The target was a stress-response A/B barrel domain-containing protein from Aeromicrobium.

Target sequence: MTQVVHTVLFELDPEQPDAVDAAVDALRALRSLPGVISMTVGPNVSPEGLAQGYTHALVAVFGSAADRDHYLTAPEHVAAVELLQPCLRHVAVVDVDVDVDVEA

Starting nanobody (VHH) sequence: EVQLLESGGGEVQPGGSLRLSCAASGFPLSDYAMHWYRQAPGKQREWVSTITTAGTTVYAESVKGRFTISRDNAKNTLYLQMSSLRAEDTAVYYCARSYPYDVRETVWGQGTLVTVKP

Predicted structure:
């Protein structure tokens, strides 16, 4: 069984706090979508000085690549992307396949 | 053909009000997030406000509490009600339709000039 770990780094514009709040709220609402095993969205709290300007991250785990693909086309995902556009300066996405061995 | 046409710009005194309109043709306005942007002379275009397909509205900090975005789906028209206008609001105002994750490009109107004079 292959799960997908979907990691997104956002640089959101700190001069637009209402737009940032709306976008983060919309991203958090995505956790209830079908196929999402887990999801974390939040501000970057790393103390290492290696943030590269990224202010927020989303990490989601999907049961399959098909679940990830359905999530990307869901109306709720479209709504989150619409709210990100005004305040999104940069984005980076990395998806990783994770094999999960399950014994009956 | 997809087109956006802004109107309603003009000169106003500080503290005044204007209502901008953006007539959309070639697509149903209700199916897209719609935006207002503005560009002052010598500056980069900046975001002003968004109304999402679900009707959620969001505003740039510089205009929050003074501007209201709305739309009339029956008239296929986007609006920006501006009040308490200031000199720094002087700009060409553009409406836009965008698809941030779609390969299709953002559609822009030609703009309407708003001048706030002392």
């Amino acid at each position: 069984m292959t799960q997908v770990v979907h990691t997104v780094l956002f640089e959101l514009d700190p001069e637009q706090p209402d737009a940032v709040d709306a976008a983060v709220d919309a991203l958090r609402a995505l956790r209830s979508l079908p196929g999402v095993i887990s999801m974390t969205v939040g501000p970057n709290v790393s103390p290492e000085g290696l943030a590269q300007g990224y202010t927020h991250a989303l990490v989601a785990v999907f049961g399959s690549a098909a679940d990830r693909d359905h999530y990307l086309t869901a109306p709720e995902h479209v709504a989150a992307v619409e709210l990100l556009q005004p305040c999104l300066r940069h984005v980076a996405v990395v998806d990783v396949d994770v094999d999960v061995d399950v014994e009956a | 053909e997809v087109q956006l046409l802004e109107s309603g710009g003009g000169e106003v005194q500080p503290g005044g009000s204007l209502r901008l309109s953006c007539a959309a043709s070639g697509f149903p306005l209700s199916d897209y997030a719609m935006h207002w942007y503005r560009q002052a002379p010598g500056k980069q275009r900046e975001w002003v406000s968004t109304i999402t397909t679900a009707g959620t509205t969001v505003y740039a900090e510089s205009v929050k509490g003074r501007f209201t975005i709305s739309r009339d789906n029956a008239k296929n028209t986007l609006y920006l009600q501006m009040s308490s206008l200031r000199a720094e609001d002087t700009a060409v105002y553009y409406c836009a339709r965008s698809y941030p994750y779609d390969v299709r490009e953002t559609v822009w109107g030609q703009g309407t000039l708003v001048t706030v004079k002392p």

Every structure and binding outcome here was computed, not measured.

The first mutant, T50R, sharply reduced predicted binding relative to the starting design. Binder T50 (numbered sequentially along the chain) sat in CDR2 and only grazed target E82 and P86. With arginine there, the nanobody could not be placed reliably on the target. A long, charged side chain may have been too much for a spot so close to the target surface, even with an acid nearby. The starting design remained the incumbent.

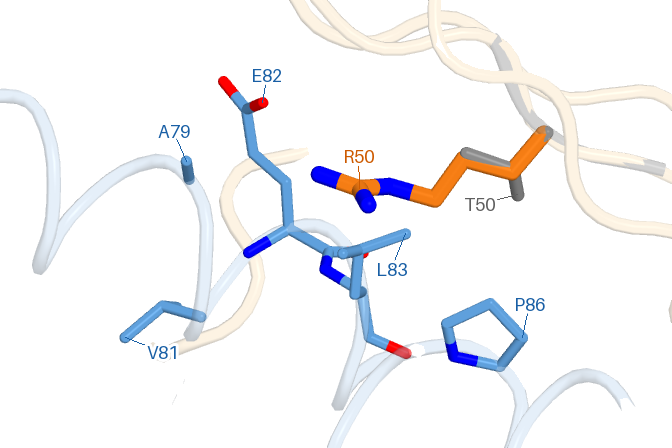
T50R laid onto the earlier design's pose, with the old side chain in gray, the new one in orange and target A79, V81, E82, L83 and P86 in blue. Only one of the repeated predictions is pictured each time, with dashes for its possible hydrogen bonds; the text goes by what most predictions agree on, which may be fewer bonds.

With T52V, computed binding went up by a wide margin. This CDR2 residue rested against the target's helical E82 and L83 both before and after the edit. Valine keeps threonine's branched shape but trades the hydroxyl for a methyl, which probably suited the leucine and the nonpolar stem of the glutamate. The binder's framework also gained contacts: Y37 met target P86, Q44 met target E15, and E61 formed a backbone hydrogen bond with target D18. This mutant became the incumbent.

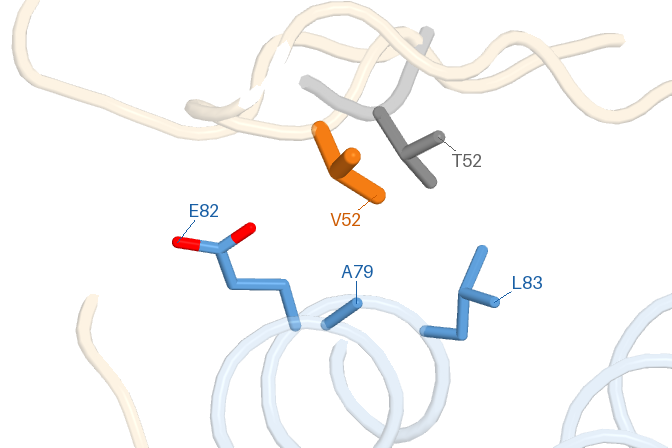
T52V beside target A79, E82 and L83.

A33S was predicted to impair binding and was dropped. The CDR1 alanine lay against target E82, and serine kept that contact while adding a hydrogen bond to it. Elsewhere, the backbone bond between binder E61 and target D18 disappeared. A hydroxyl has to shed water to enter an interface, and the new bond may not have repaid that cost or the small increase in size.

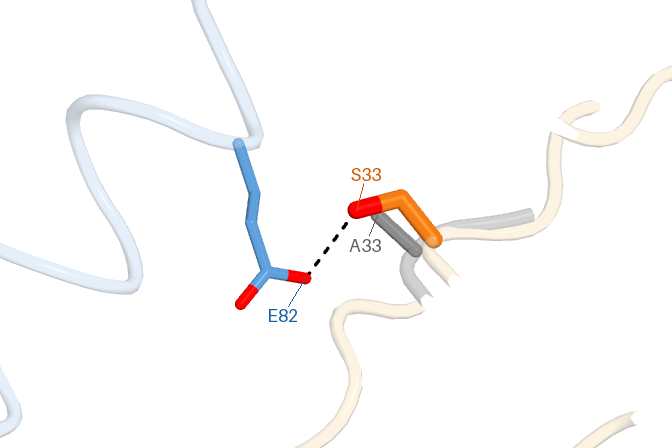
A33S next to target E82.

Predicted binding was reduced by V58I, so valine stayed. In CDR2, V58 touched target L83, and the longer isoleucine reached target A22 as well. Extra nonpolar contact would ordinarily look attractive, and the contacts alone did not explain the decline.

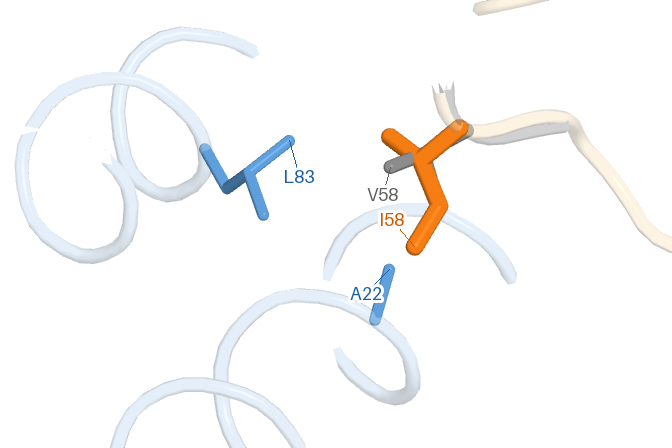
V58I with target A22 and L83.

Y101D left predicted binding essentially unchanged. The CDR3 tyrosine had leaned on target V81, whereas aspartate found no consistent partner. Giving up an aromatic ring and adding a charge at so little cost suggested that this contact carried little of the interface. The incumbent kept Y101.

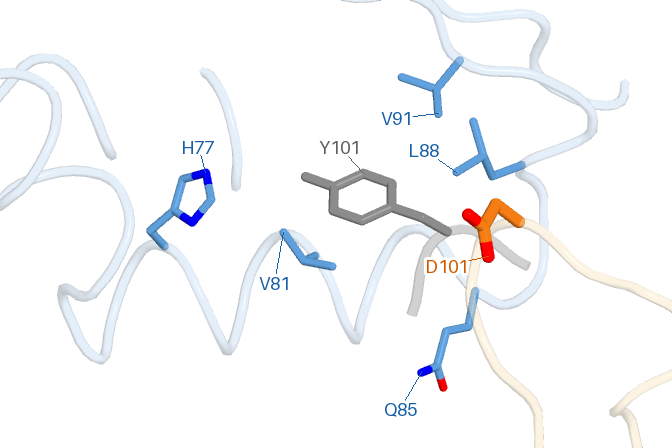
Y101D shown with target H77, V81, Q85, L88 and V91.

V103P improved predicted binding. Valine at this CDR3 position had packed against target L88, while proline only brushed L88 and R89, so closer packing was not the explanation. Proline restricts the backbone and may have favored a useful loop shape, although the contacts could not establish that. The incumbent now carried T52V+V103P.

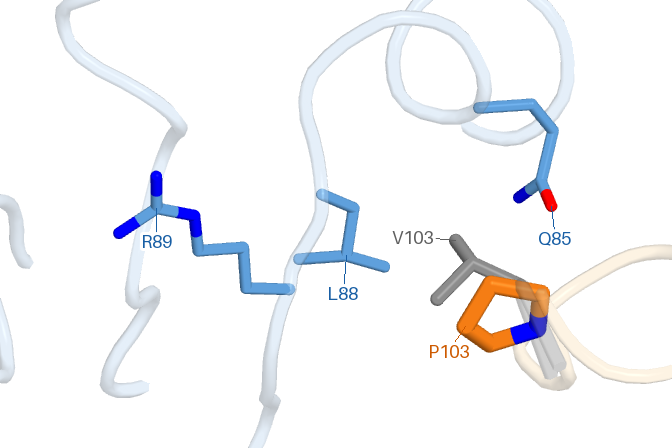
V103P near target Q85, L88 and R89.

Computed binding hardly moved with P100Q. The CDR3 proline had made glancing contact with target V81 and Q85, and glutamine held no lasting contact of its own. Its neighbors rearranged: binder Y99 settled against target Q85, while binder S98 lost its packing with Q85 and binder Y101 came away from target V81. Those changes may have offset one another, and the edit was not kept.

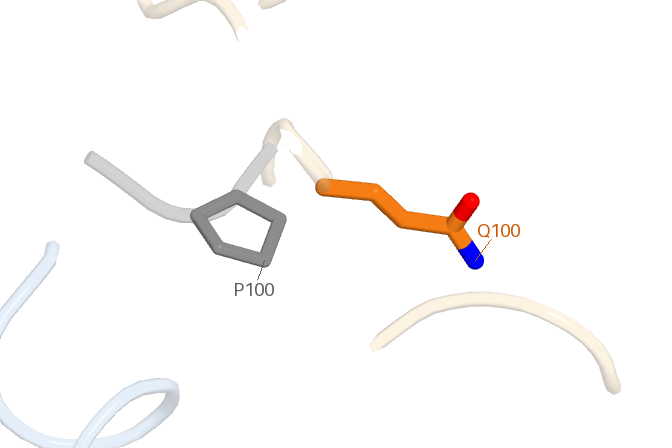
P100Q with the old binder laid onto the new pose and no target residue close enough to draw.

P100Y likewise made no real difference to predicted binding. In place of proline's light contacts, Y100 formed a backbone hydrogen bond with target Q85, and binder H35 gained a hydrogen bond to the same residue. These extra bonds brought no evident net benefit. With proline, glutamine and tyrosine all faring alike, position 100 appeared permissive, and the incumbent stood.

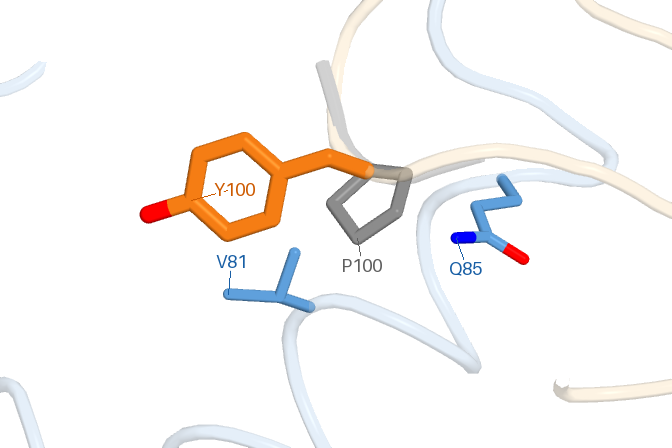
P100Y alongside target V81 and Q85.

A33H sent computed binding down steeply and was discarded. Where the binder's alanine had fitted against target E82, histidine left the complex without a dependable predicted arrangement. Since even serine had been unfavorable, a reasonable inference was that this CDR1 site had little room for anything beyond a methyl group.

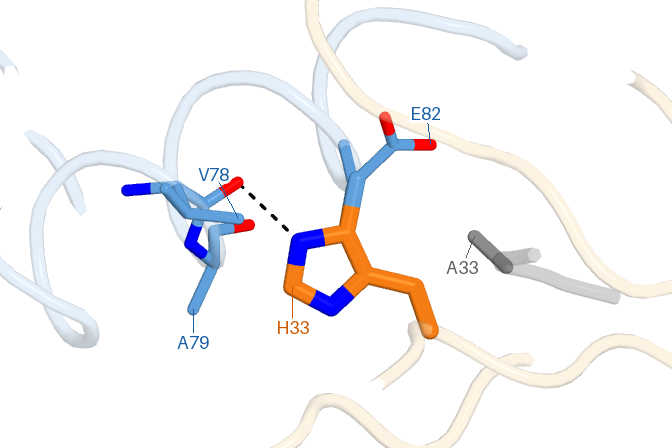
A33H with target V78, A79 and E82.

V52R was predicted to impair binding severely. Valine had supplied a compact nonpolar surface for target E82 and L83, and the arginine mutant gave no trustworthy model of the complex. A nearby glutamate does not guarantee a salt bridge, because the charged groups still need the space and geometry to meet. Threonine, valine and arginine together pointed to a preference for a small hydrophobic residue, and V52 was retained.

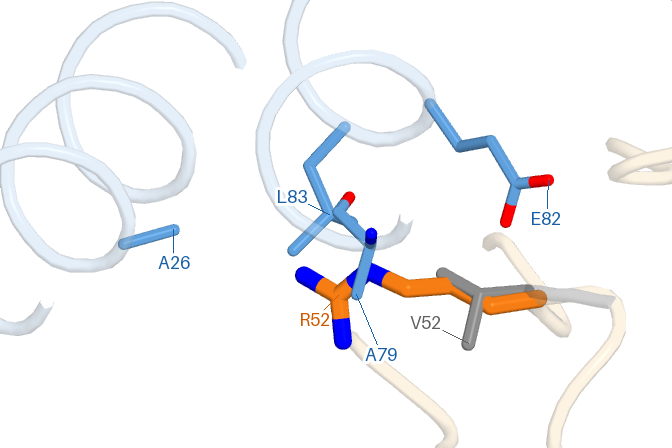
V52R laid onto the earlier design's pose, with target A26, A79, E82 and L83.

A large drop in predicted binding followed A33L. Alanine's contact with target E82 gave way to a complex too uncertain to interpret. Leucine is purely nonpolar, so polarity alone could not account for the results at binder position 33. Size was the likelier common factor, and alanine stayed.

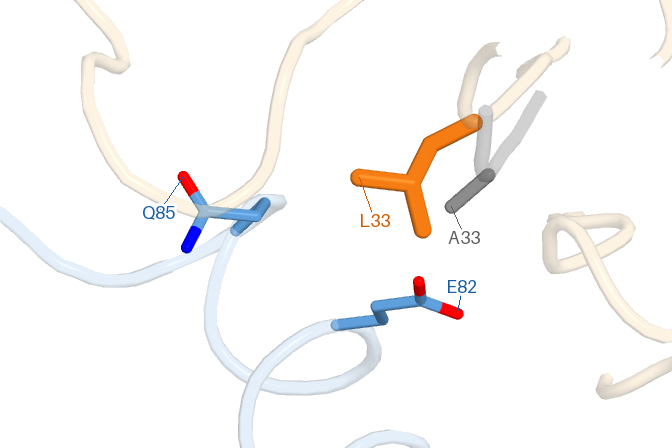
A33L near target E82 and Q85.

T53V greatly reduced predicted binding. The CDR2 threonine had held target E82 through both a backbone hydrogen bond and a side-chain one. Valine preserved the backbone bond and lay against the glutamate, but had no hydroxyl to offer its carboxylate, which was the probable cause of the loss. The same substitution had been favorable one residue earlier: position 52 apparently needed to pack, whereas position 53 needed to donate a hydrogen bond. T53 remained in the incumbent.

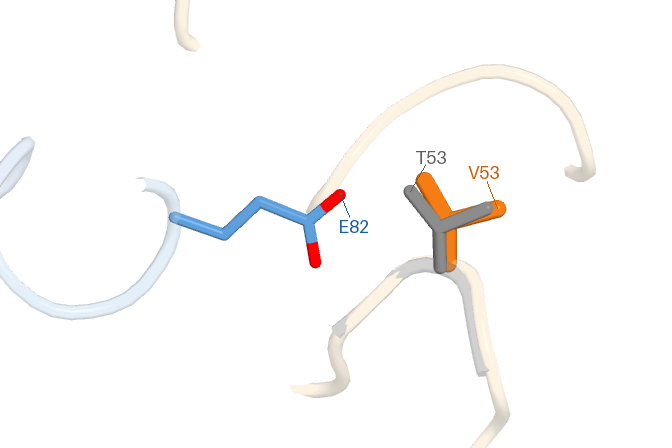
T53V beside target E82.

With V58W, predicted binding stayed about level. Tryptophan maintained valine's contact with target L83 and extended to target A22 and A26, but binder V52 lost its own contact with L83. The large ring may simply have traded one patch of packing for another. Because the smaller isoleucine had fared worse, no simple size rule described this position. The edit was not carried forward.

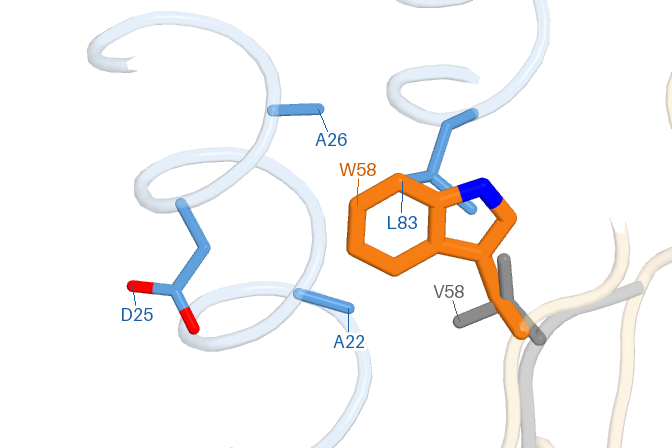
V58W shown with target A22, D25, A26 and L83.

Computed binding went up with Y99V. The CDR3 tyrosine had only skimmed target Q85, whereas V99 made a backbone hydrogen bond with it. Binder S98 also gained a hydrogen bond to Q85, and binder T53 added packing against target E82. Valine's side chain cannot hydrogen bond, so its effect was presumably indirect, perhaps through a loop conformation that presented the backbone better. Y99V joined T52V+V103P in the incumbent.

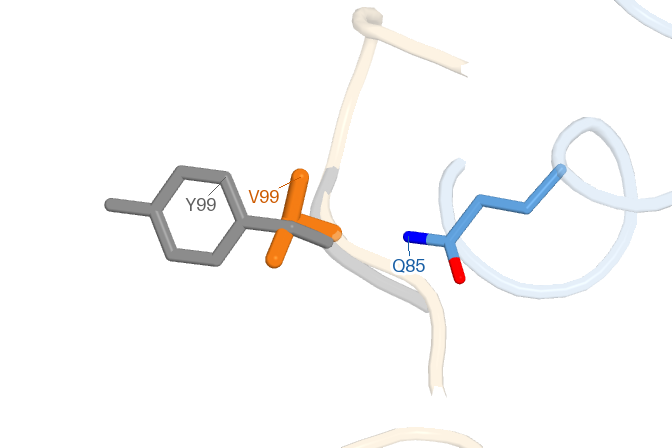
Y99V next to target Q85.

A33Y was predicted to impair binding heavily and was rejected. The binder's alanine still sat against target E82 in the incumbent, and with tyrosine no convincing placement emerged. This matched histidine and leucine, strengthening the inference that bulk at position 33 kept the nanobody from seating on the target helix.

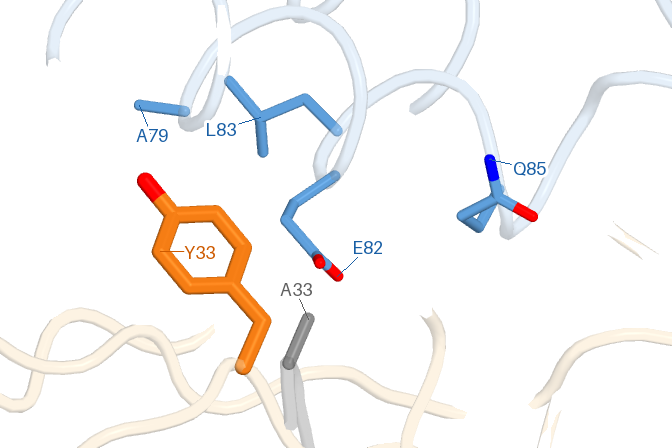
A33Y with target A79, E82, L83 and Q85.

V99H lowered predicted binding, so valine was kept. Histidine lost the backbone hydrogen bond to target Q85 and made only marginal contact with it, much as tyrosine had. Binder T53 also lost its packing against target E82. Both ring-bearing residues thus seemed less able than the compact, branched valine to support this arrangement of CDR3.

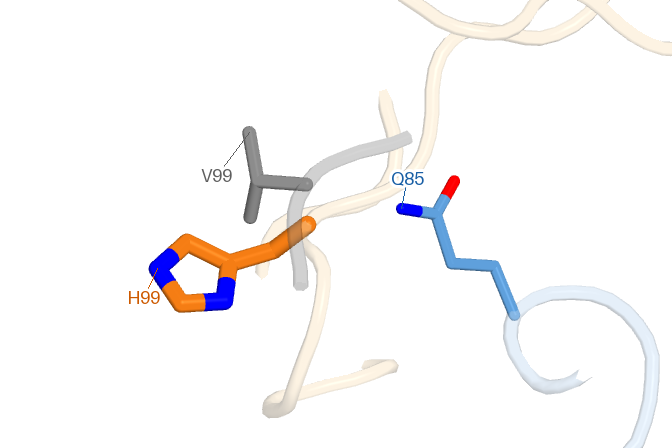
V99H beside target Q85.

The best design overall was T52V+Y99V+V103P, with a confidently modelled interface and predicted binding far above that of the start.

Final sequence: EVQLLESGGGEVQPGGSLRLSCAASGFPLSDYAMHWYRQAPGKQREWVSTIVTAGTTVYAESVKGRFTISRDNAKNTLYLQMSSLRAEDTAVYYCARSVPYDPRETVWGQGTLVTVKP

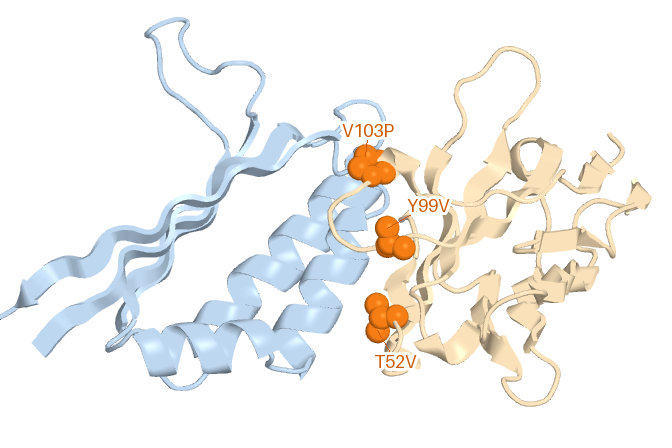
The whole final complex, with the target in pale blue, the binder in pale orange and the side chains that differ from the start as orange spheres.

Taken together, the predictions favored a binder that fitted closely around the target's helical E82, L83 and Q85 using small side chains. Three binder positions around E82 were especially sensitive. Position 33 did best as alanine, position 52 as a compact hydrophobic valine that also met L83, and position 53 as threonine, with its hydroxyl bonded to the glutamate. Nearby, binder T50 rested on target L83 in the final model and was strongly preferred over arginine.

In CDR3, the predictions favored valine at 99, accompanied by hydrogen bonds from S98 and V99 to target Q85, and proline at 103, both possibly for reasons of loop shape. Binder positions 100 and 101 touched target V81 but tolerated the replacements tried. At position 58 in CDR2, valine was sufficient, with tryptophan neutral and isoleucine unfavorable. The framework extended the modelled interface, notably through binder W47 against target Q16, D18, A19, A22 and P86, although no edit tested its contribution.

The changes to avoid, according to these predictions, were anything larger than alanine at 33, arginine at 50 or 52, loss of the hydroxyl at 53, and tyrosine or histidine at 99. An added contact or hydrogen bond was not enough by itself to raise computed binding, which was highest with compact residues and with the hydrogen bonds to target E82 and Q85 in place.